Researcher: The target is an anti-sigma factor antagonist from Cyanobacteriota, with this sequence: MVEDILPLLFANPLSSRMSLMQNVLIRPDVALLSPVGHINASNAEAFKQELTAVVSTGDWDAVLVDMAQVESLDSAGLMALVASLSLANTLNRRFALCSVSPSIRIIFELTQLDRAFAMFESVAAFEATLP

The starting minibinder is: SSEEIEKIKKELEEIIKNSENEEELISDILLFLFIALVGLKSESMSPQEFLDLFIRAYRKAQDVIRDSDFDNEDELIEKLEKLVEDMVNDQ

Here is the predicted structure of the unmutated complex.
């Protein structure tokens, strides 16, 4: 209930944005996060804190970040994702991205981080890999 | 190599010259430094080692940039070049 209410309570814009998951729970053992808009230095620390909190808490087997509504990602936003993946690896949890736009995908390719992140075309494509 | 380091210096000069504000400058420098570092190190790293390199590079570059006088571009570029050299040599 608390996690479902945070997007709707909306007093903290960053919490609201992370909680805009359309209330779709794909599996009880998978956390789905759906960030929205521009992820840059002005909000990247809060983005990182919410990502790492989800990765480090709860009893998730996997965390999926749906990038479909992310309009831009700078180095600070990219670092938030890197830190979250590194933590997930340490905790032996799956961490994946999906629906990464072509313009943002180029950033991952230039930095070769596409070799480190598991990326899927859609939520459905990720779901197809689950037991 | 010294040729690759000279290319890095030239690109840093262009980024500093073309940046419109400090936040944009920091972001462009950090992204460029990581791309350059990846290009100078071989693909011998495991995925986790690669992530650790990115995290260390980001933190060190932020420290250099935060402590730098942007009015002294030559000094900033020299510090960033040294940072890249140190990280390539596993500093």
């Amino acid at each position: 209930m608390v996690e479902d209410i945070l997007p709707l309570l909306f007093a903290n814009p960053l919490s609201s944005r992370m909680s805009l998951m359309q209330n779709v729970l794909i599996r009880p053992d998978v956390a789905l996060l759906s960030p929205v808009g521009h992820i840059n230095a002005s909000n990247a620390e809060a983005f990182k804190q919410e990502l790492t909190a989800v990765v480090s808490t709860g009893d998730w087997d996997a965390v999926l970040v749906d990038m479909a509504q992310v309009e831009s990602l700078d180095s600070a936003g990219l670092m938030a994702l890197v830190a979250s993946l590194s933590l997930a690896n340490t905790l032996n949890r799956r961490f994946a991205l999906c629906s990464v736009s072509p313009s943002i995908r180029i950033i991952f390719e230039l930095t070769q981080l596409d070799r480190a992140f598991a990326m899927f075309e859609s939520v459905a494509a990720f779901e197809a890999t689950l037991p | 190599s010294s040729e690759e380091i000279e290319k890095i210096k030239k690109e840093l000069e262009e980024i500093i010259k073309n940046s419109e504000n400090e936040e944009e400058l920091i972001s462009d420098i950090l992204l460029f430094l990581f791309i350059a570092l990846v290009g100078l190190k071989s693909e011998s790293m495991s995925p986790q080692e690669f992530l650790d390199l990115f995290i260390r590079a980001y933190r060190k570059a932020q420290d250099v940039i935060r402590d730098s006088d942007f009015d002294n571009e030559d000094e900033l570029i020299e510090k960033l070049e040294k940072l890249v050299e140190d990280m390539v040599n596993d500093q």

Modeller: All structures and effects here are computed predictions, and none has been confirmed by experiment.

Researcher: The first variant is F34Q+L51M. Binder F34 grazes target T111 from helix 2, while L51 in helix 3 sits against target V82, L85, S86 and A116. What happens?

Modeller: A large predicted loss, with no reliable placement of the binder. Methionine may fit that mostly hydrophobic patch less well than branched leucine, but the two mutations cannot be separated. The starting design remains the template.

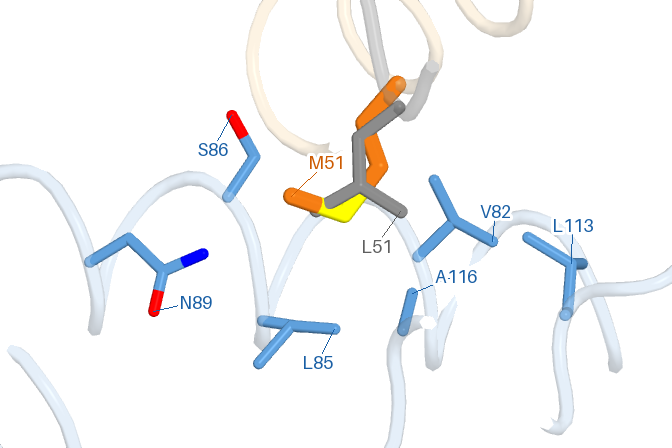
L51M is shown beside target V82, L85, S86 and A116, with the old side chain gray, the new one orange and target residues blue. In every panel, a dashed line is a polar contact in that particular model; some don't hold up in repeat predictions, and the text doesn't count them.

Researcher: What about L30T+Y58S? Binder L30 in helix 2 brushes target S75, and Y58 in helix 3 rests on target S75 and M79.

Modeller: Predicted binding is sharply reduced, and the binder's position becomes uncertain. Both side chains shrink, probably removing cover from this end of the target helix.

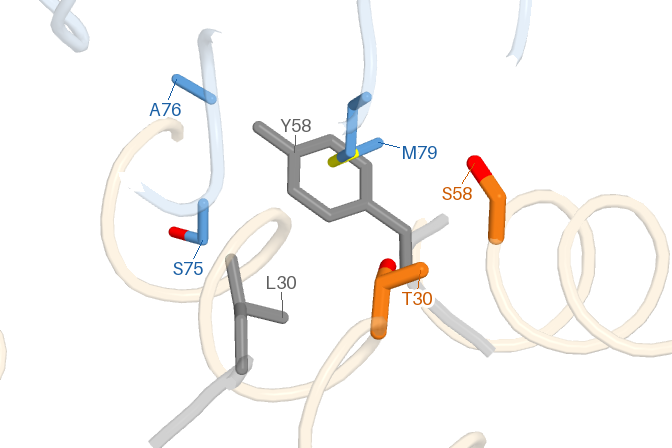
Y58S and L30T are shown with target S75, A76 and M79.

Researcher: And F50N+L51Y? Binder F50 lies against target Q112 and L113, next to L51 and its patch around target V82.

Modeller: The pair is predicted to be very harmful. No dependable complex emerges, though tyrosine may simply be too bulky for the leucine's place.

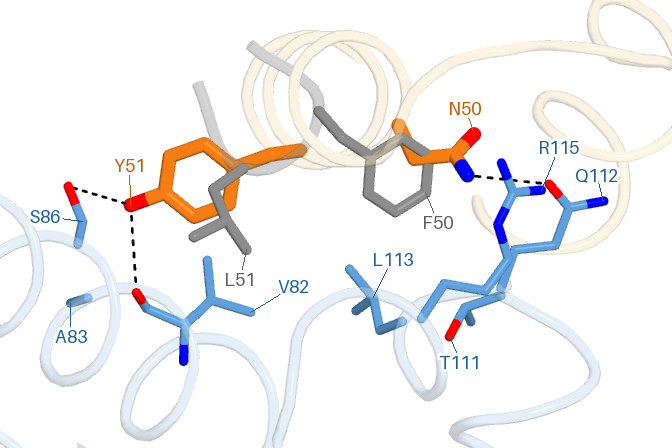
L51Y and F50N appear near target V82, S86, Q112 and L113.

Researcher: Next is E23Q+L31A+F50W. Binder E23 touches target A41, near the like charge of target D74. L31 skims target I107 and T111, and F50 meets target Q112 and L113.

Modeller: That gives a predicted loss. Q23 still touches target A41, A31 grazes target S75, and W50 hydrogen-bonds to the backbone of target T111 and Q112. However, binder I55 loses target M79, so weaker hydrophobic packing may outweigh the new bonds.

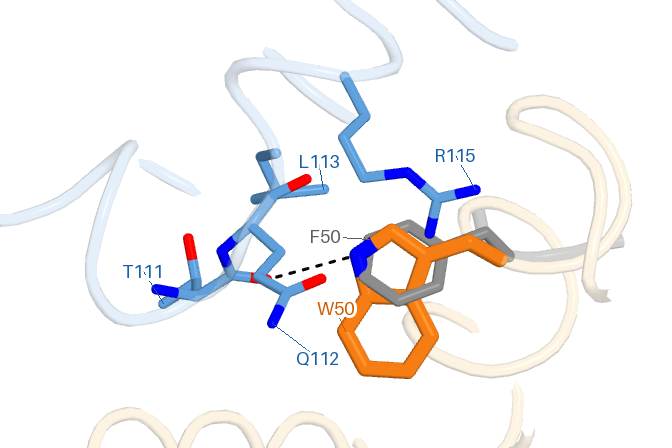
F50W is drawn with target T111, Q112, L113 and R115.

Researcher: How does E23Q+F50Y+L51W fare? It replaces the acid near target D74 and the binder residues covering target L113 and V82.

Modeller: Predicted binding drops steeply, without a credible docked structure. Tryptophan could overcrowd position 51, although no mutation is isolated here.

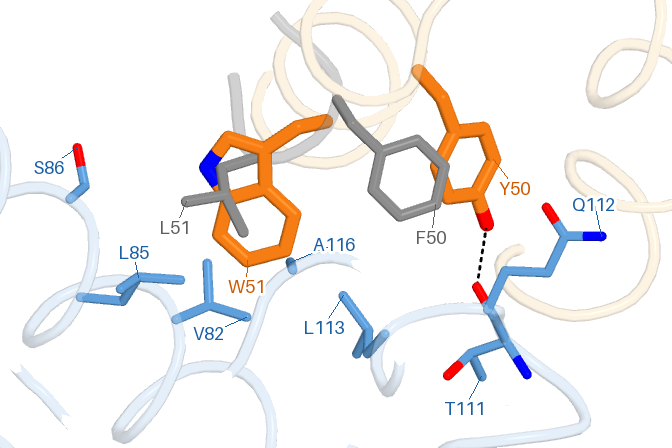
L51W and F50Y are shown near target V82, L85, Q112 and L113.

Researcher: Then E23D+Y58F? This shortens the binder acid touching target A41 and takes the hydroxyl off the ring lying on target S75 and M79.

Modeller: Predicted binding is reduced. D23 makes no lasting contact, and F58 keeps target M79 but loses S75. The hydroxyl may help the ring reach that polar residue, though either lost contact could matter.

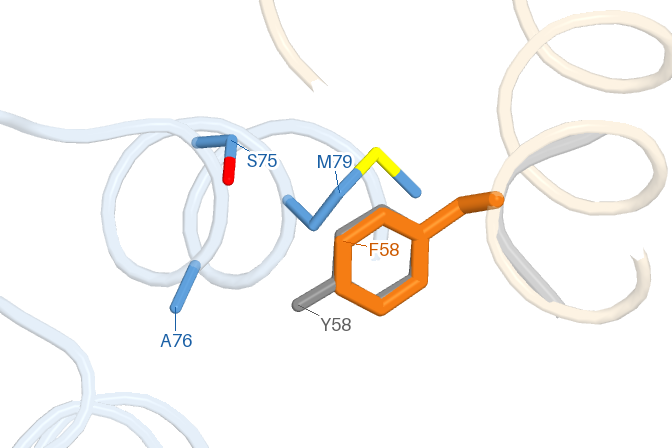
Y58F is shown with target S75, A76 and M79.

Researcher: What of L51F+Y58F, at the binder's contacts with target V82 and M79?

Modeller: The predicted loss is large, and the binder finds no convincing placement. Y58F also appeared in the milder loss just before, which suggests that a ring at position 51 adds trouble.

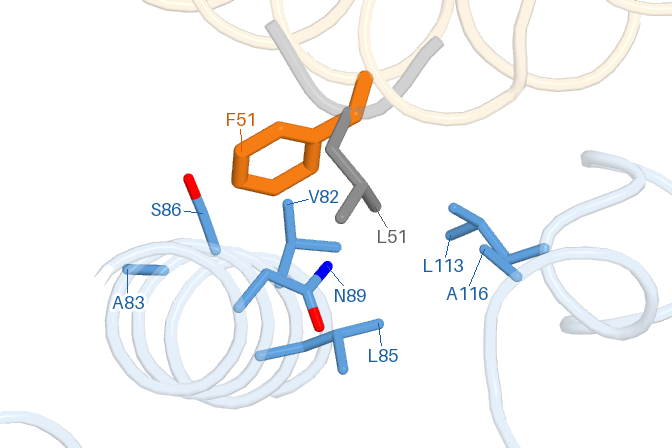
L51F, overlaid on the template's pose, is shown with target V82, L85, S86 and A116.

Researcher: L37M+R66D changes one residue each in binder helices 2 and 3. Neither steadily touches the target.

Modeller: It is predicted to be harmful. The replacements make no steady contact either, so contacts do not explain this result.

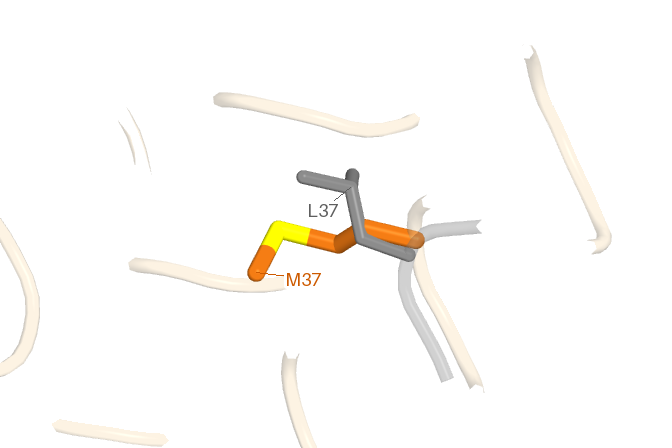
L37M is shown, with no target residue near enough to draw.

Researcher: Consider F34H+I35F+Y58W. Binder F34 is at the edge of target T111, I35 leans on target L110, and Y58 covers target S75 and M79.

Modeller: Predicted binding falls heavily, leaving no trustworthy arrangement of the chains. Larger rings at 35 and 58 may keep the helices from seating together.

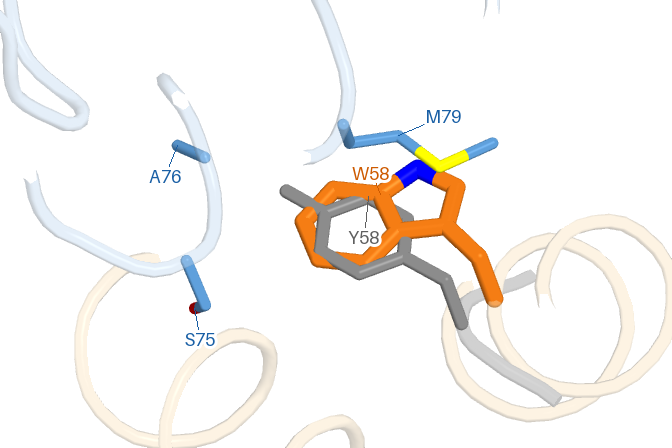
Y58W appears beside target S75, A76 and M79.

Researcher: And I35K+L51F+I55T? Binder I35 touches target L110, L51 the patch around target V82, and I55 target M79 and V82.

Modeller: This is a large predicted loss with an unresolved binding position. A charge and a hydroxyl replace two hydrophobic contacts, and position 51 grows; any of these could be responsible.

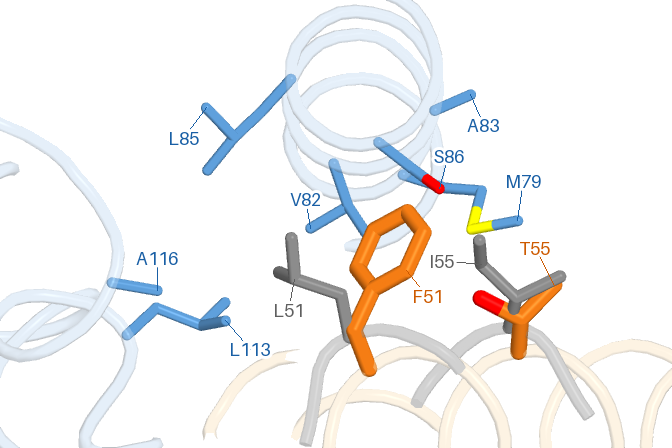
L51F and I55T, overlaid on the template's pose, are shown with target M79, V82, L85 and S86.

Researcher: What does L51G+Y58V do to the binder positions facing target V82 and M79?

Modeller: It is predicted to be severely harmful, and no reliable complex forms. Both positions lose packing surface, and glycine may also loosen helix 3.

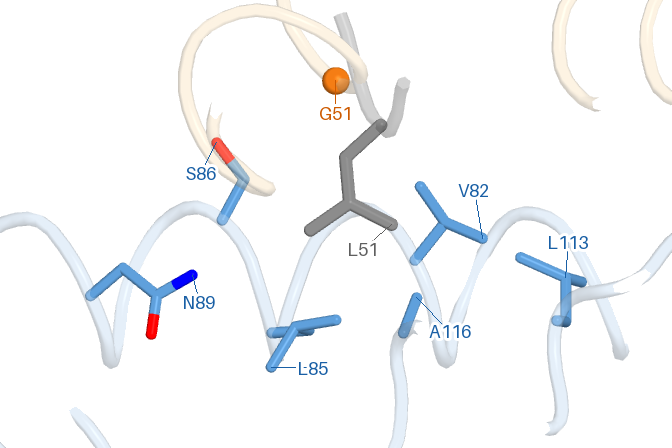
L51G is drawn with target V82, L85, S86 and A116.

Researcher: Now E43Q+F50D. Binder E43, in a loop, just reaches target R115, and F50 rests against target Q112 and L113.

Modeller: A large predicted gain makes this the new template. Q43 hydrogen-bonds to target Q112, while D50 has no steady contact. Binder K41 also gains a hydrogen bond to Q112, and binder F34 now meets target L78. Removing the ring may let the binder settle differently, with polar groups around Q112, but neither mutation earns the credit alone.

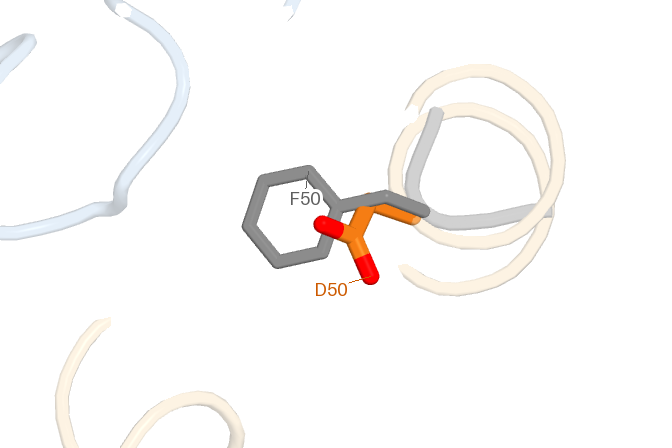
F50D is shown with the old binder overlaid on the new pose and no target residue near enough to draw.

Researcher: On that template, what about F34W+L51Y? Binder F34 now touches target L78 and M79, and L51 touches target V82, L85 and A116.

Modeller: Predicted binding is greatly reduced, and the placement is again uncertain. Both side chains grow, probably beyond the available room. Every variant with a ring at 51 has a large predicted loss.

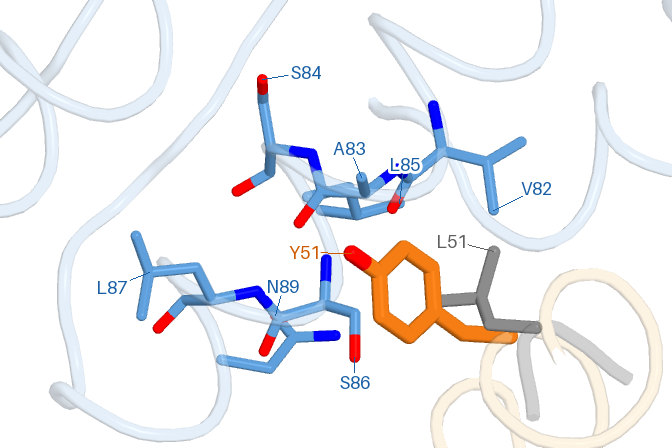
L51Y, overlaid on the template's pose, is shown with target V82, L85 and S86.

Researcher: Next comes V38M+K41L, in helix 2. Binder V38 contacts target T111 and Q112, and binder K41 hydrogen-bonds to that Q112.

Modeller: Predicted binding is improved, and both mutations join the template. M38 lies against target Q112, while L41 has no lasting contact. Binder F34 trades target L78 for T111 and L113, and binder I35 gains target T111. Closer packing here may more than repay the lost hydrogen bond.

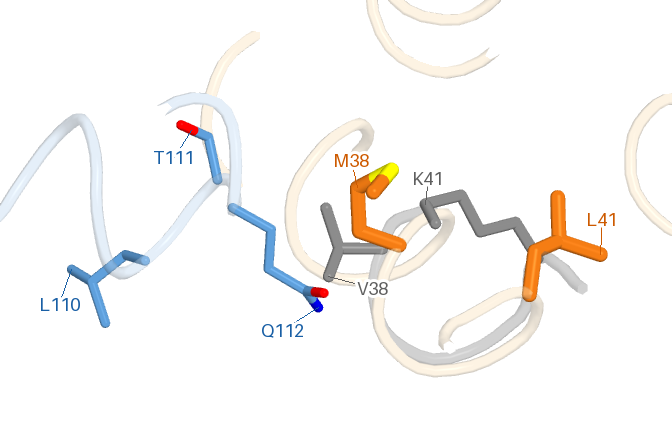
V38M and K41L appear with target L110, T111 and Q112.

Researcher: And P47G+D50R+L51V? Binder P47 touches target A116, D50 by now forms a salt bridge with target R115, and L51 covers target V82, L85, S86 and A116.

Modeller: The combination is predicted to be helpful and is carried forward. G47 only brushes target R115 and A116, and V51 keeps target V82, L85 and S86. R50 hydrogen-bonds to target Q112 and lies along both it and R115, despite the like charge. Binder M45 loses a backbone hydrogen bond to R115. Compact, branched valine may suit the patch while arginine's length reaches Q112, but their contributions cannot be separated.

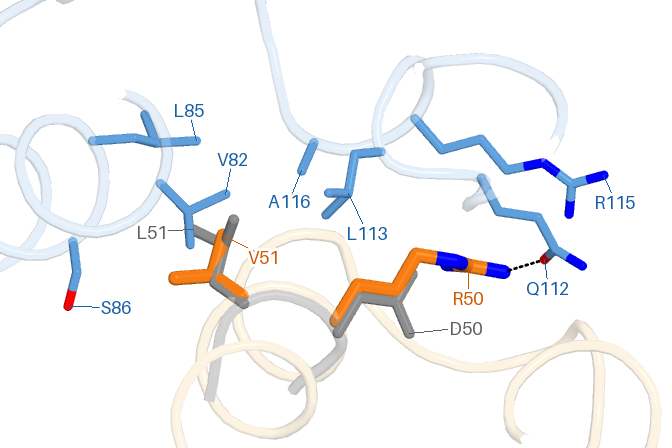
L51V and D50R are shown with target V82, L85, S86, Q112 and R115.

Researcher: What about S27D+L33M+F34A? Binder S27 touches target D74 and hydrogen-bonds to target S75, including its backbone. L33 has no steady contact, and F34 sits on target T111 and L113.

Modeller: A predicted gain, so this becomes the template. D27 keeps the serine's contacts despite the neighbouring charge of target D74, and neither M33 nor A34 steadily touches the target. Elsewhere, binder M38 moves from target Q112 to T111, S42 hydrogen-bonds to target Q112, and R59 reaches target M79. Binder E23 loses target A41, and R50 loses its packing with target Q112 but keeps the hydrogen bond. Aspartate may be a good acceptor at the start of the target helix, or the smaller A34 may allow reseating.

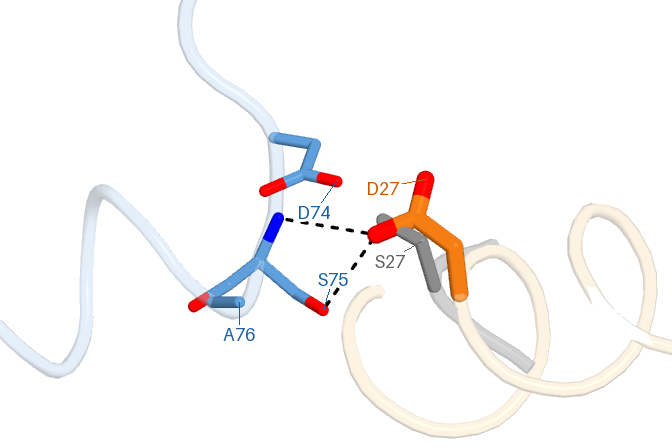
S27D is drawn with target D74, S75 and A76.

Researcher: Which design is best overall?

Modeller: That last variant, which has a confidently modelled interface and a large predicted gain over the start: SSEEIEKIKKELEEIIKNSENEEELIDDILLFMAIALMGLLSQSMSGQERVDLFIRAYRKAQDVIRDSDFDNEDELIEKLEKLVEDMVNDQ

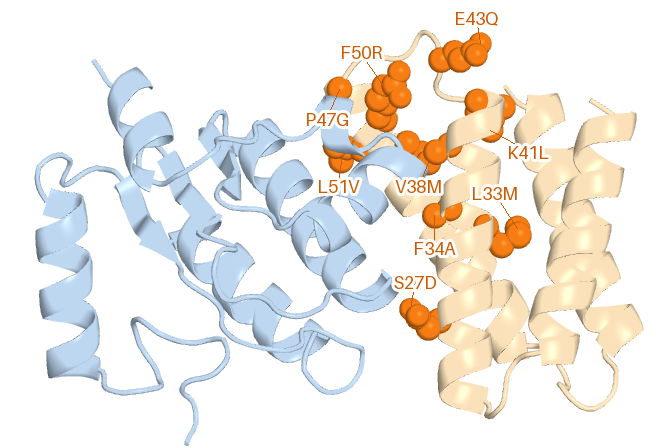
The final complex has the target in pale blue, the binder in pale orange and side chains that differ from the start as orange spheres.

Researcher: So what does this target want from a binder?

Modeller: The predictions favor hydrophobic cover for target L78, M79, V82, L85 and L113, supplied by binder F54, I55, Y58 and a compact, branched residue at 51. Binder I35 and M38 add nonpolar side chains against target L110 and T111. Around the rim, they favor hydrogen-bonding groups: binder D27 for target S75, Q48 for target N89, and S42 and R50 for target Q112. The starting rings at 34 and 50 appear dispensable, and nearby like charges can be tolerated.

They disfavor rings or glycine at 51, replacing Y58, and charged or polar residues at 35 and 55. Every variant combines mutations, so these preferences remain inferences.